User: The target is the endoribonuclease YbeY from Gammaproteobacteria: MTITLDIDNASGDDEVPDPSTMHCWVTAVLQQTMPDAELAVRIVDEEESARFNSLYRHKSGPTNVLSFPADLPDEIDLPLLGDLVICAPVVAREALEQDKTLAAHWAHMLVHGTLHLLGYDHIDNNDADEMEALETRIITGLGFPPPYETPETAAHTEYDEKQS

The starting minibinder is: MKKFSKAELEELQREVLKELRKIVKKEFKEMEWITRRYNKRVERIVELEFKQNNEEELAEEVYKLVVKRIDNLKVYEF

Where does it sit?

Reply: Its second helix lies across target strands bearing A40 and D83, reaching from F52 and Y56 to the target loop around L72 and I76. Its tail pairs with the backbone of target S67 and ends near M109 and H112. The structures, and every gain, loss or tie in binding, are computed estimates rather than measurements.

User: I'll give changes in the binder and contact partners in the target. What does Q52->K/L58->I/L73->M do to the predicted strength of the complex? Q52 and L58 have no steady partners, and L73 grazes Y56.

Reply: It is predicted to strengthen it, so this variant becomes the parent for further changes. K52 hydrogen-bonds to the backbone of target E75, M73 grazes F68, and I58 has no steady partner. The new bond may help, though its effect isn't isolated.

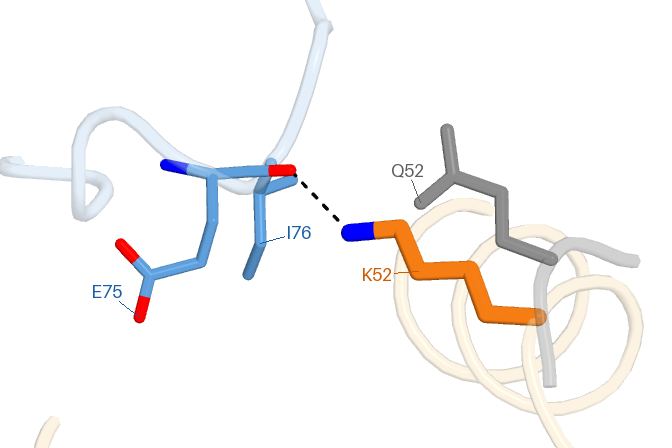
Q52->K near target E75 and I76, with the old side chain gray, the new one orange and target residues blue. The close-ups each come from a single predicted structure, whose polar contacts are dashed; the text goes by what most predictions agree on, which may be fewer bonds.

User: Is M31->N/E77->A/F78->R predicted to hold on as well as the parent? M31 rests against target R51, F52, L55 and Y56, E77 salt-bridges R57, and F78 nestles among N64, V65, H108, M109, H112 and Y148.

Reply: Yes, about as well in the prediction, and the parent stays. N31 keeps target F52 and Y56, while A77 touches R57 without the bridge. R78 keeps N64, M109 and H112 and gains a backbone bond to V65, perhaps offsetting lost packing.

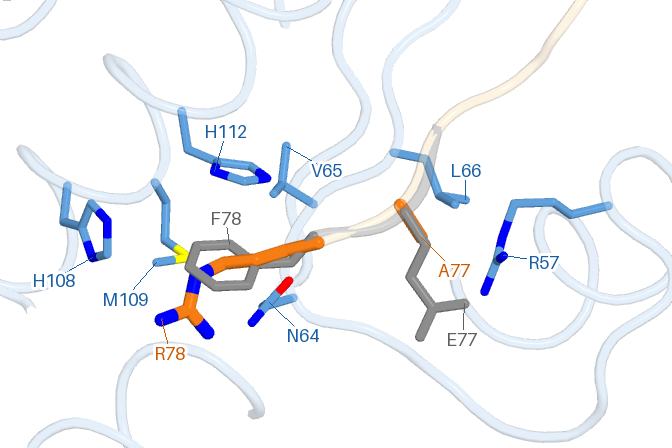
F78->R and E77->A near target R57, N64, M109 and H112.

User: True or false: Y38->G/E77->P/F78->H is predicted to bind less tightly than the parent. Y38 only brushes target F68 and P69; E77 and F78 sit as before.

Reply: True; predicted binding is far weaker. P77 touches target R57 and H78 keeps much of F78's site, but binder R41 loses its bond to the F68 backbone. Glycine may destabilize the helix, and proline may constrain the tail.

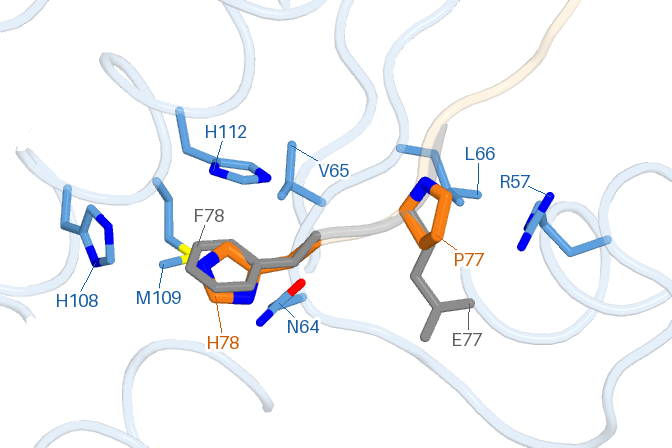
F78->H and E77->P near target R57, V65, M109 and H112.

User: Might V75->A/Y76->L/E77->A be expected to bind more poorly? V75 contacts target Y56, R57, L66 and F68; Y76 pairs with S67 and touches P69, H116 and D121; E77 bridges to R57.

Reply: Yes, much poorer binding is expected. A75 loses target L66 and a hydrogen bond to R57, L76 loses D121, and A77 loses the bridge. The smaller side chain at 75 may leave the tail poorly anchored.

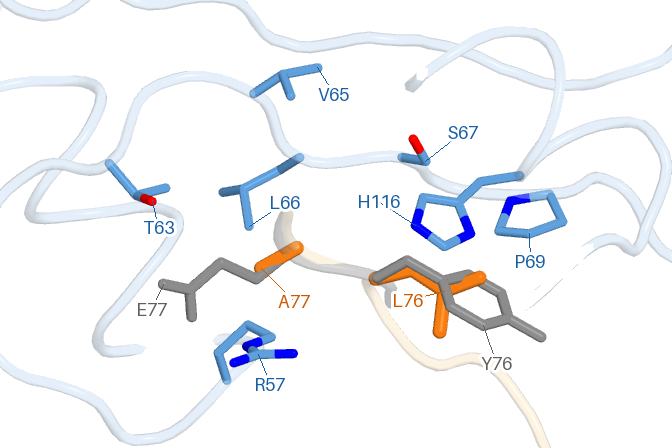
Y76->L and E77->A near target R57, S67, P69 and H116.

User: What does E30->D/R69->K/Y76->F do to the complex? E30 has no steady partner in this parent, R69 leans on target P73, and Y76 reaches D121.

Reply: It weakens it in the model. K69 gains a salt bridge and hydrogen bond with target D71 but leaves P73, F76 loses D121, and D30 stays free. The new polar contacts may not repay the lost packing.

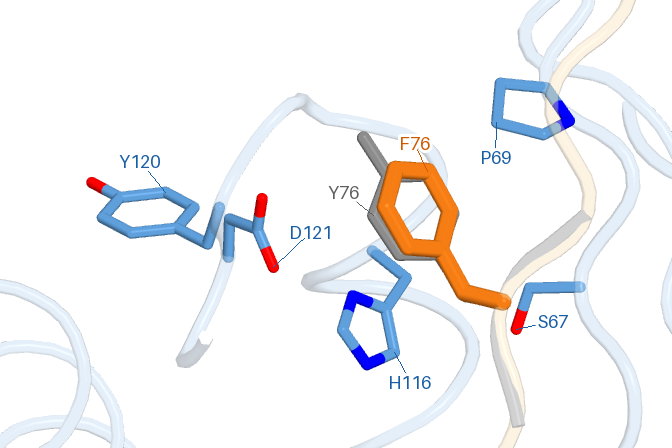
Y76->F near target S67, P69, H116 and D121.

User: Is R69->I/Y76->L/E77->A predicted to hold on as well? The old residues' partners include target P73, H116 and R57, respectively.

Reply: Yes, it is predicted to hold even better, and becomes the parent. I69 lies against target L72 and P73, L76 keeps S67 and H116, and A77 forms a backbone hydrogen bond with H116. The same tail changes fare badly alongside V75->A, suggesting that keeping valine, giving the target's nonpolar loop an isoleucine, or both make the difference.

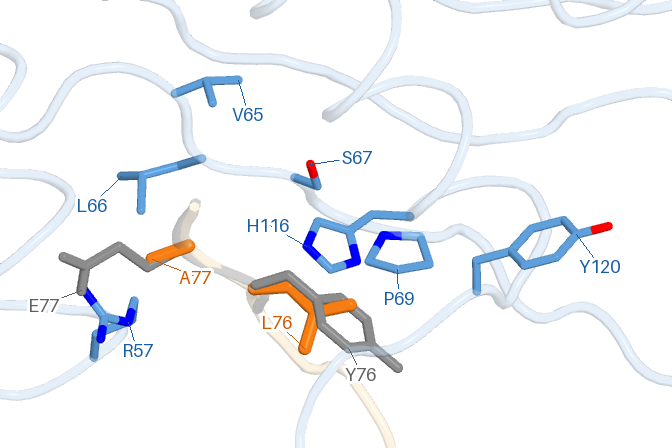
E77->A and Y76->L near target R57, S67 and H116.

User: True or false: I34->E/K52->M/F78->A is predicted to bind less tightly than this parent. I34 touches target F52, Y56 and F68, K52 bonds to E75, and F78 occupies the M109 pocket.

Reply: True; computed binding falls sharply and the binder shifts. E34 hydrogen-bonds to target Y56 but loses F68, M52 loses E75, and A78 leaves the pocket. A charge among aromatic rings and an empty pocket are both plausible costs.

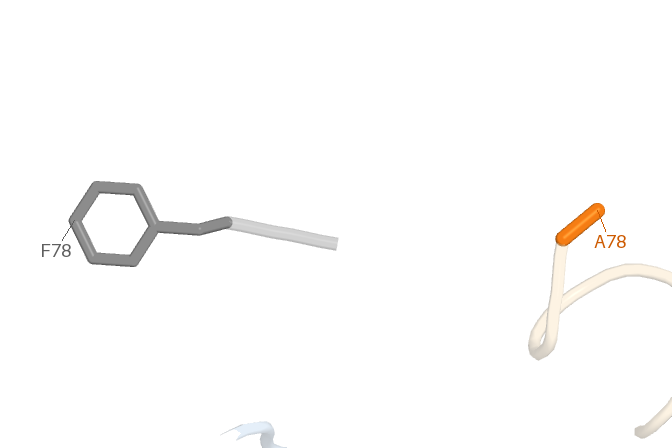
F78->A with the old binder overlaid on the new pose and no target residue close enough to draw.

User: Might E30->K/L76->Y/F78->R be expected to bind more poorly? E30 now contacts target R51 and L55, L76 meets S67 and H116, and F78 fills its pocket.

Reply: No; similar binding is expected, so the parent stays. K30 only skims target R51, Y76 adds P69, and R78 touches N64, M109 and H112. Arginine's long side chain again seems able to stand in for the ring.

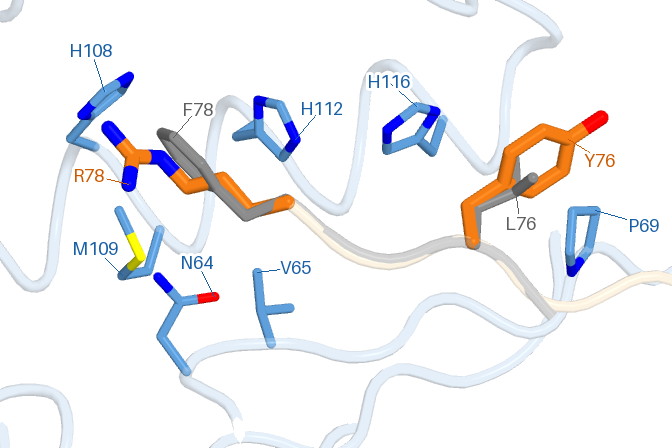
F78->R and L76->Y near target N64, P69, M109 and H116.

User: How does L48->F/I69->K/K74->N affect the complex? L48 touches target L78, I69 touches L72 and P73, and K74 touches P69 and salt-bridges D71.

Reply: It is predicted to weaken it. F48 adds target I76 and D77, but N74 makes only glancing contact, and K69 trades nonpolar packing for bonds to D71. The earlier variant with K69 also fares worse, hinting that this is a poor trade.

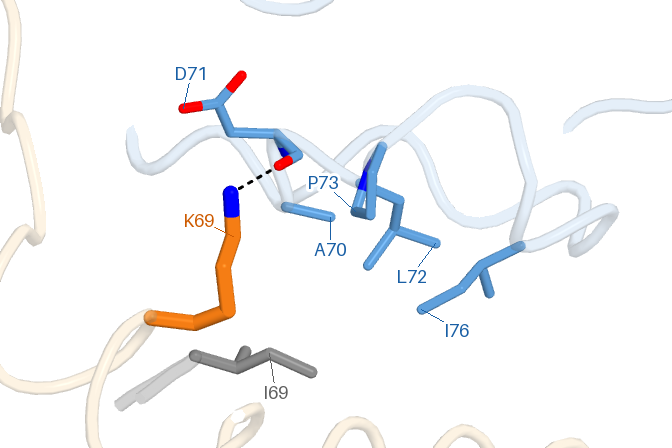
I69->K near target D71, L72 and P73.

User: Is R37->T/R41->L/I69->A expected to hold on as well? R37 salt-bridges target D6 and D83, R41 also bridges to D83, and I69 covers L72 and P73.

Reply: No, it is predicted to hold far less well. No reliable placement emerges, so its contacts are unknown. Removing both positive charges beside target D83 is a likely cause.

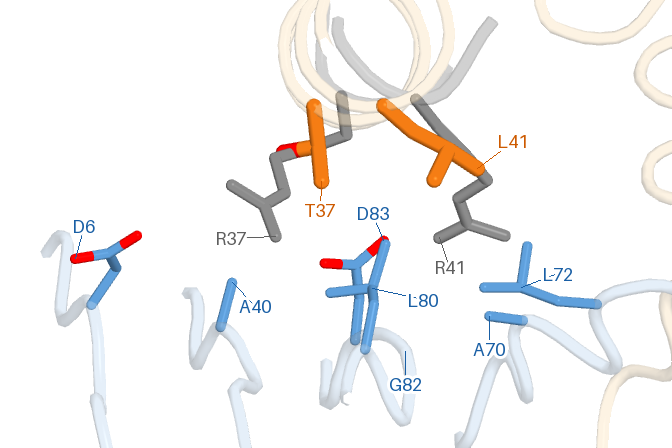
R41->L and R37->T near target D6, L80 and D83.

User: True or false: R36->I/R41->E/L76->M is predicted to bind less tightly. R36 has no steady partner, R41 meets target A70, L80 and D83, and L76 pairs with S67.

Reply: True, much less tightly in the model, and the binder moves. E41 loses the bridge and sits near target E38, suggesting repulsion on this acidic surface. M76 touches P69 without the S67 pairing, and I36 stays free.

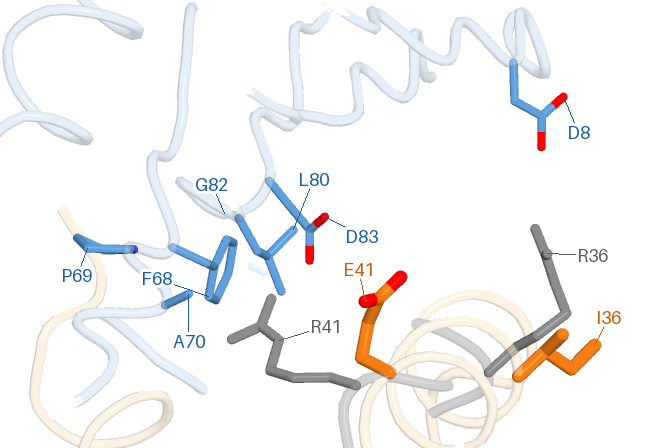
R41->E and R36->I near target A70, L80 and D83.

User: Might I34->T/E49->Q/L65->F be expected to bind more poorly? I34 meets target F52, Y56 and F68, E49 grazes E75 and I76, and L65 touches I76.

Reply: Yes, poorer binding is expected. Q49 settles against target I76 and F65 adds P73, but T34 keeps only Y56. As with glutamate, a polar residue seems ill suited to this aromatic patch.

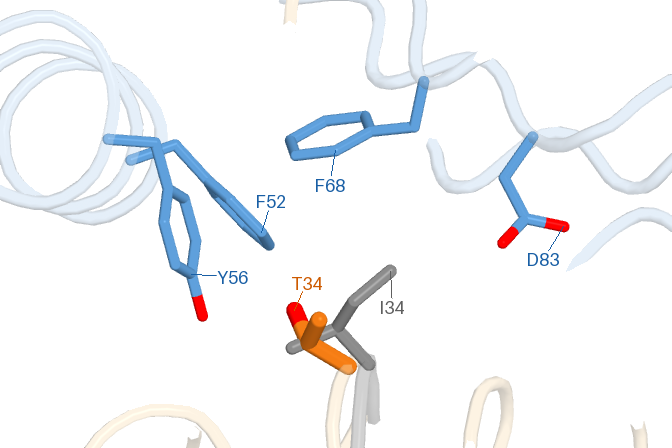
I34->T near target F52, Y56 and F68.

User: What does M31->Y/R37->K/R44->P do to the complex? M31 lies along the target's F52 helix, R37 bridges to D6 and D83, and R44 bridges to E38.

Reply: It greatly weakens predicted binding, leaving the pose too uncertain to read. Proline may break the helix, tyrosine may crowd the interface, or lysine may fail to replace arginine; these possibilities can't be separated.

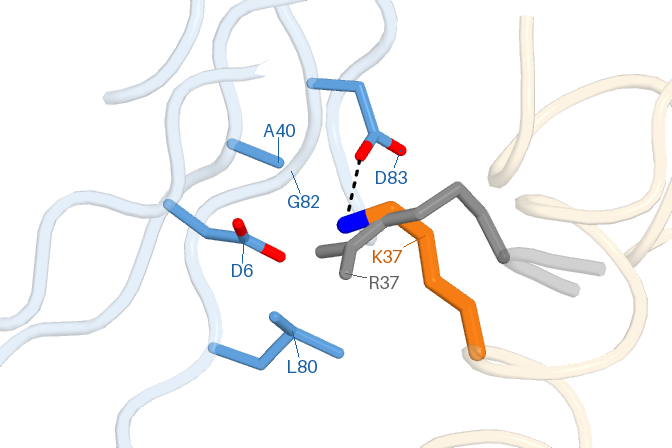
R37->K near target D6, A40 and D83.

User: Is F28->L/M31->N/V75->A predicted to hold on as well? All three old residues touch target Y56, with M31 also covering its helix and V75 reaching L66 and F68.

Reply: No, its modelled grip is weaker. L28 only brushes target Y56, N31 keeps just F52, and A75 loses steady contact. N31 appears tolerated in an earlier variant, so suspicion falls more on the other changes or the combined loss of packing.

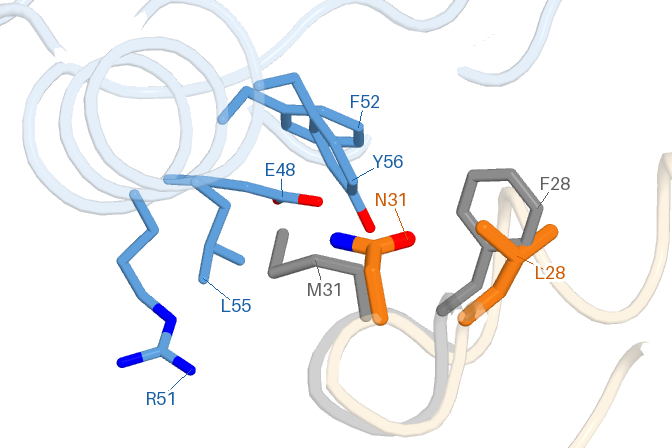
M31->N and F28->L near target F52, L55 and Y56.

User: True or false: R44->Y/V75->I/F78->Q is predicted to bind less tightly. R44 contacts target E38 and L78, V75 sits by Y56 and L66, and F78 fills the M109 pocket.

Reply: True, by a large predicted margin. Y44 keeps only target L78, I75 loses steady contact, and Q78 merely grazes R57. Binder L76 also loses its S67 pairing, suggesting the tail has come unseated.

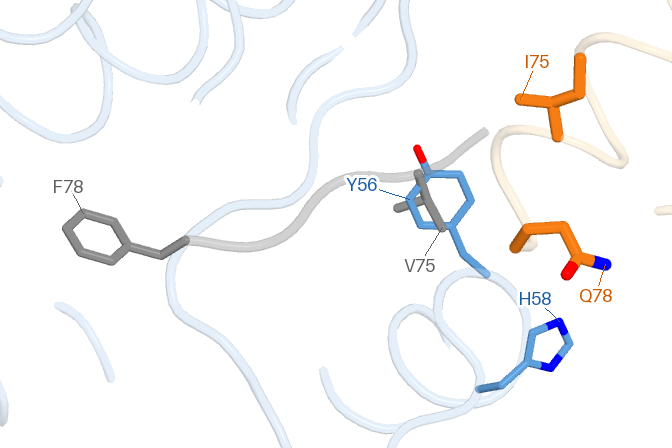
F78->Q and V75->I near target Y56 and H58, with the old binder overlaid on the new pose.

User: Might R41->H/E49->V/F78->I be expected to bind more poorly? R41 bridges to target D83, E49 skims E75 and I76, and F78 sits in its pocket.

Reply: Yes, far poorer binding is expected. H41 replaces the bridge with a hydrogen bond, V49 grazes target I76, and I78 leaves the pocket for S67 and H116. Lost charge pairing and a slipped tail probably both contribute.

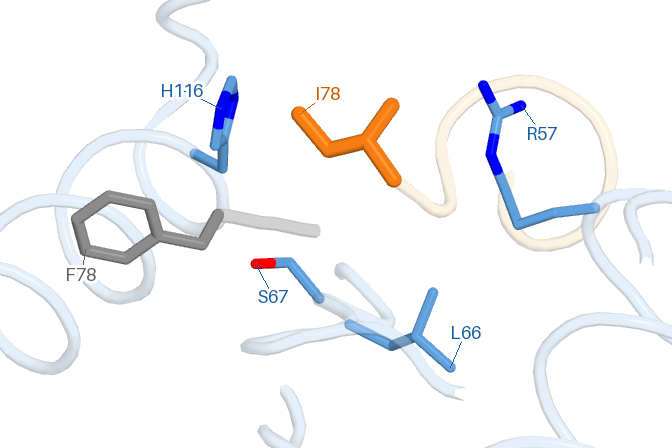
F78->I near target S67 and H116, with the old binder overlaid on the new pose.

User: Which design is best overall?

Reply: The one carrying Q52->K/L58->I/L73->M and R69->I/Y76->L/E77->A, which has a confidently modelled interface and far better predicted binding than the start: MKKFSKAELEELQREVLKELRKIVKKEFKEMEWITRRYNKRVERIVELEFKKNNEEEIAEEVYKLVVKIIDNMKVLAF

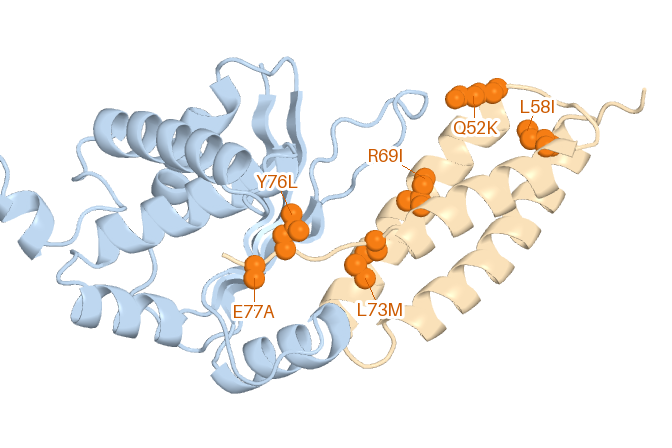
The final complex, with the target pale blue, the binder pale orange and changed side chains as orange spheres.

User: What does this target want from a binder?

Reply: Since changes come in groups, individual preferences are inferences. The predictions favor binder arginines at 37, 41 and 44 facing target D6, D83 and E38. They favor nonpolar binder residues F28, M31, I34 and V75 around target Y56, and I69 against L72 and P73. Binder K52 may add a useful hydrogen bond, while W33 lies over target A40 and R42 but is never varied.

In the binder's tail, they favor leucine or tyrosine at 76, paired with the target S67 backbone, and phenylalanine or arginine at 78; alanine suffices at 77. They disfavor removing the arginines' charge, polar residues at 34, lysine at 69, resizing V75, smaller residues at 78, and glycine or proline within the binding helix.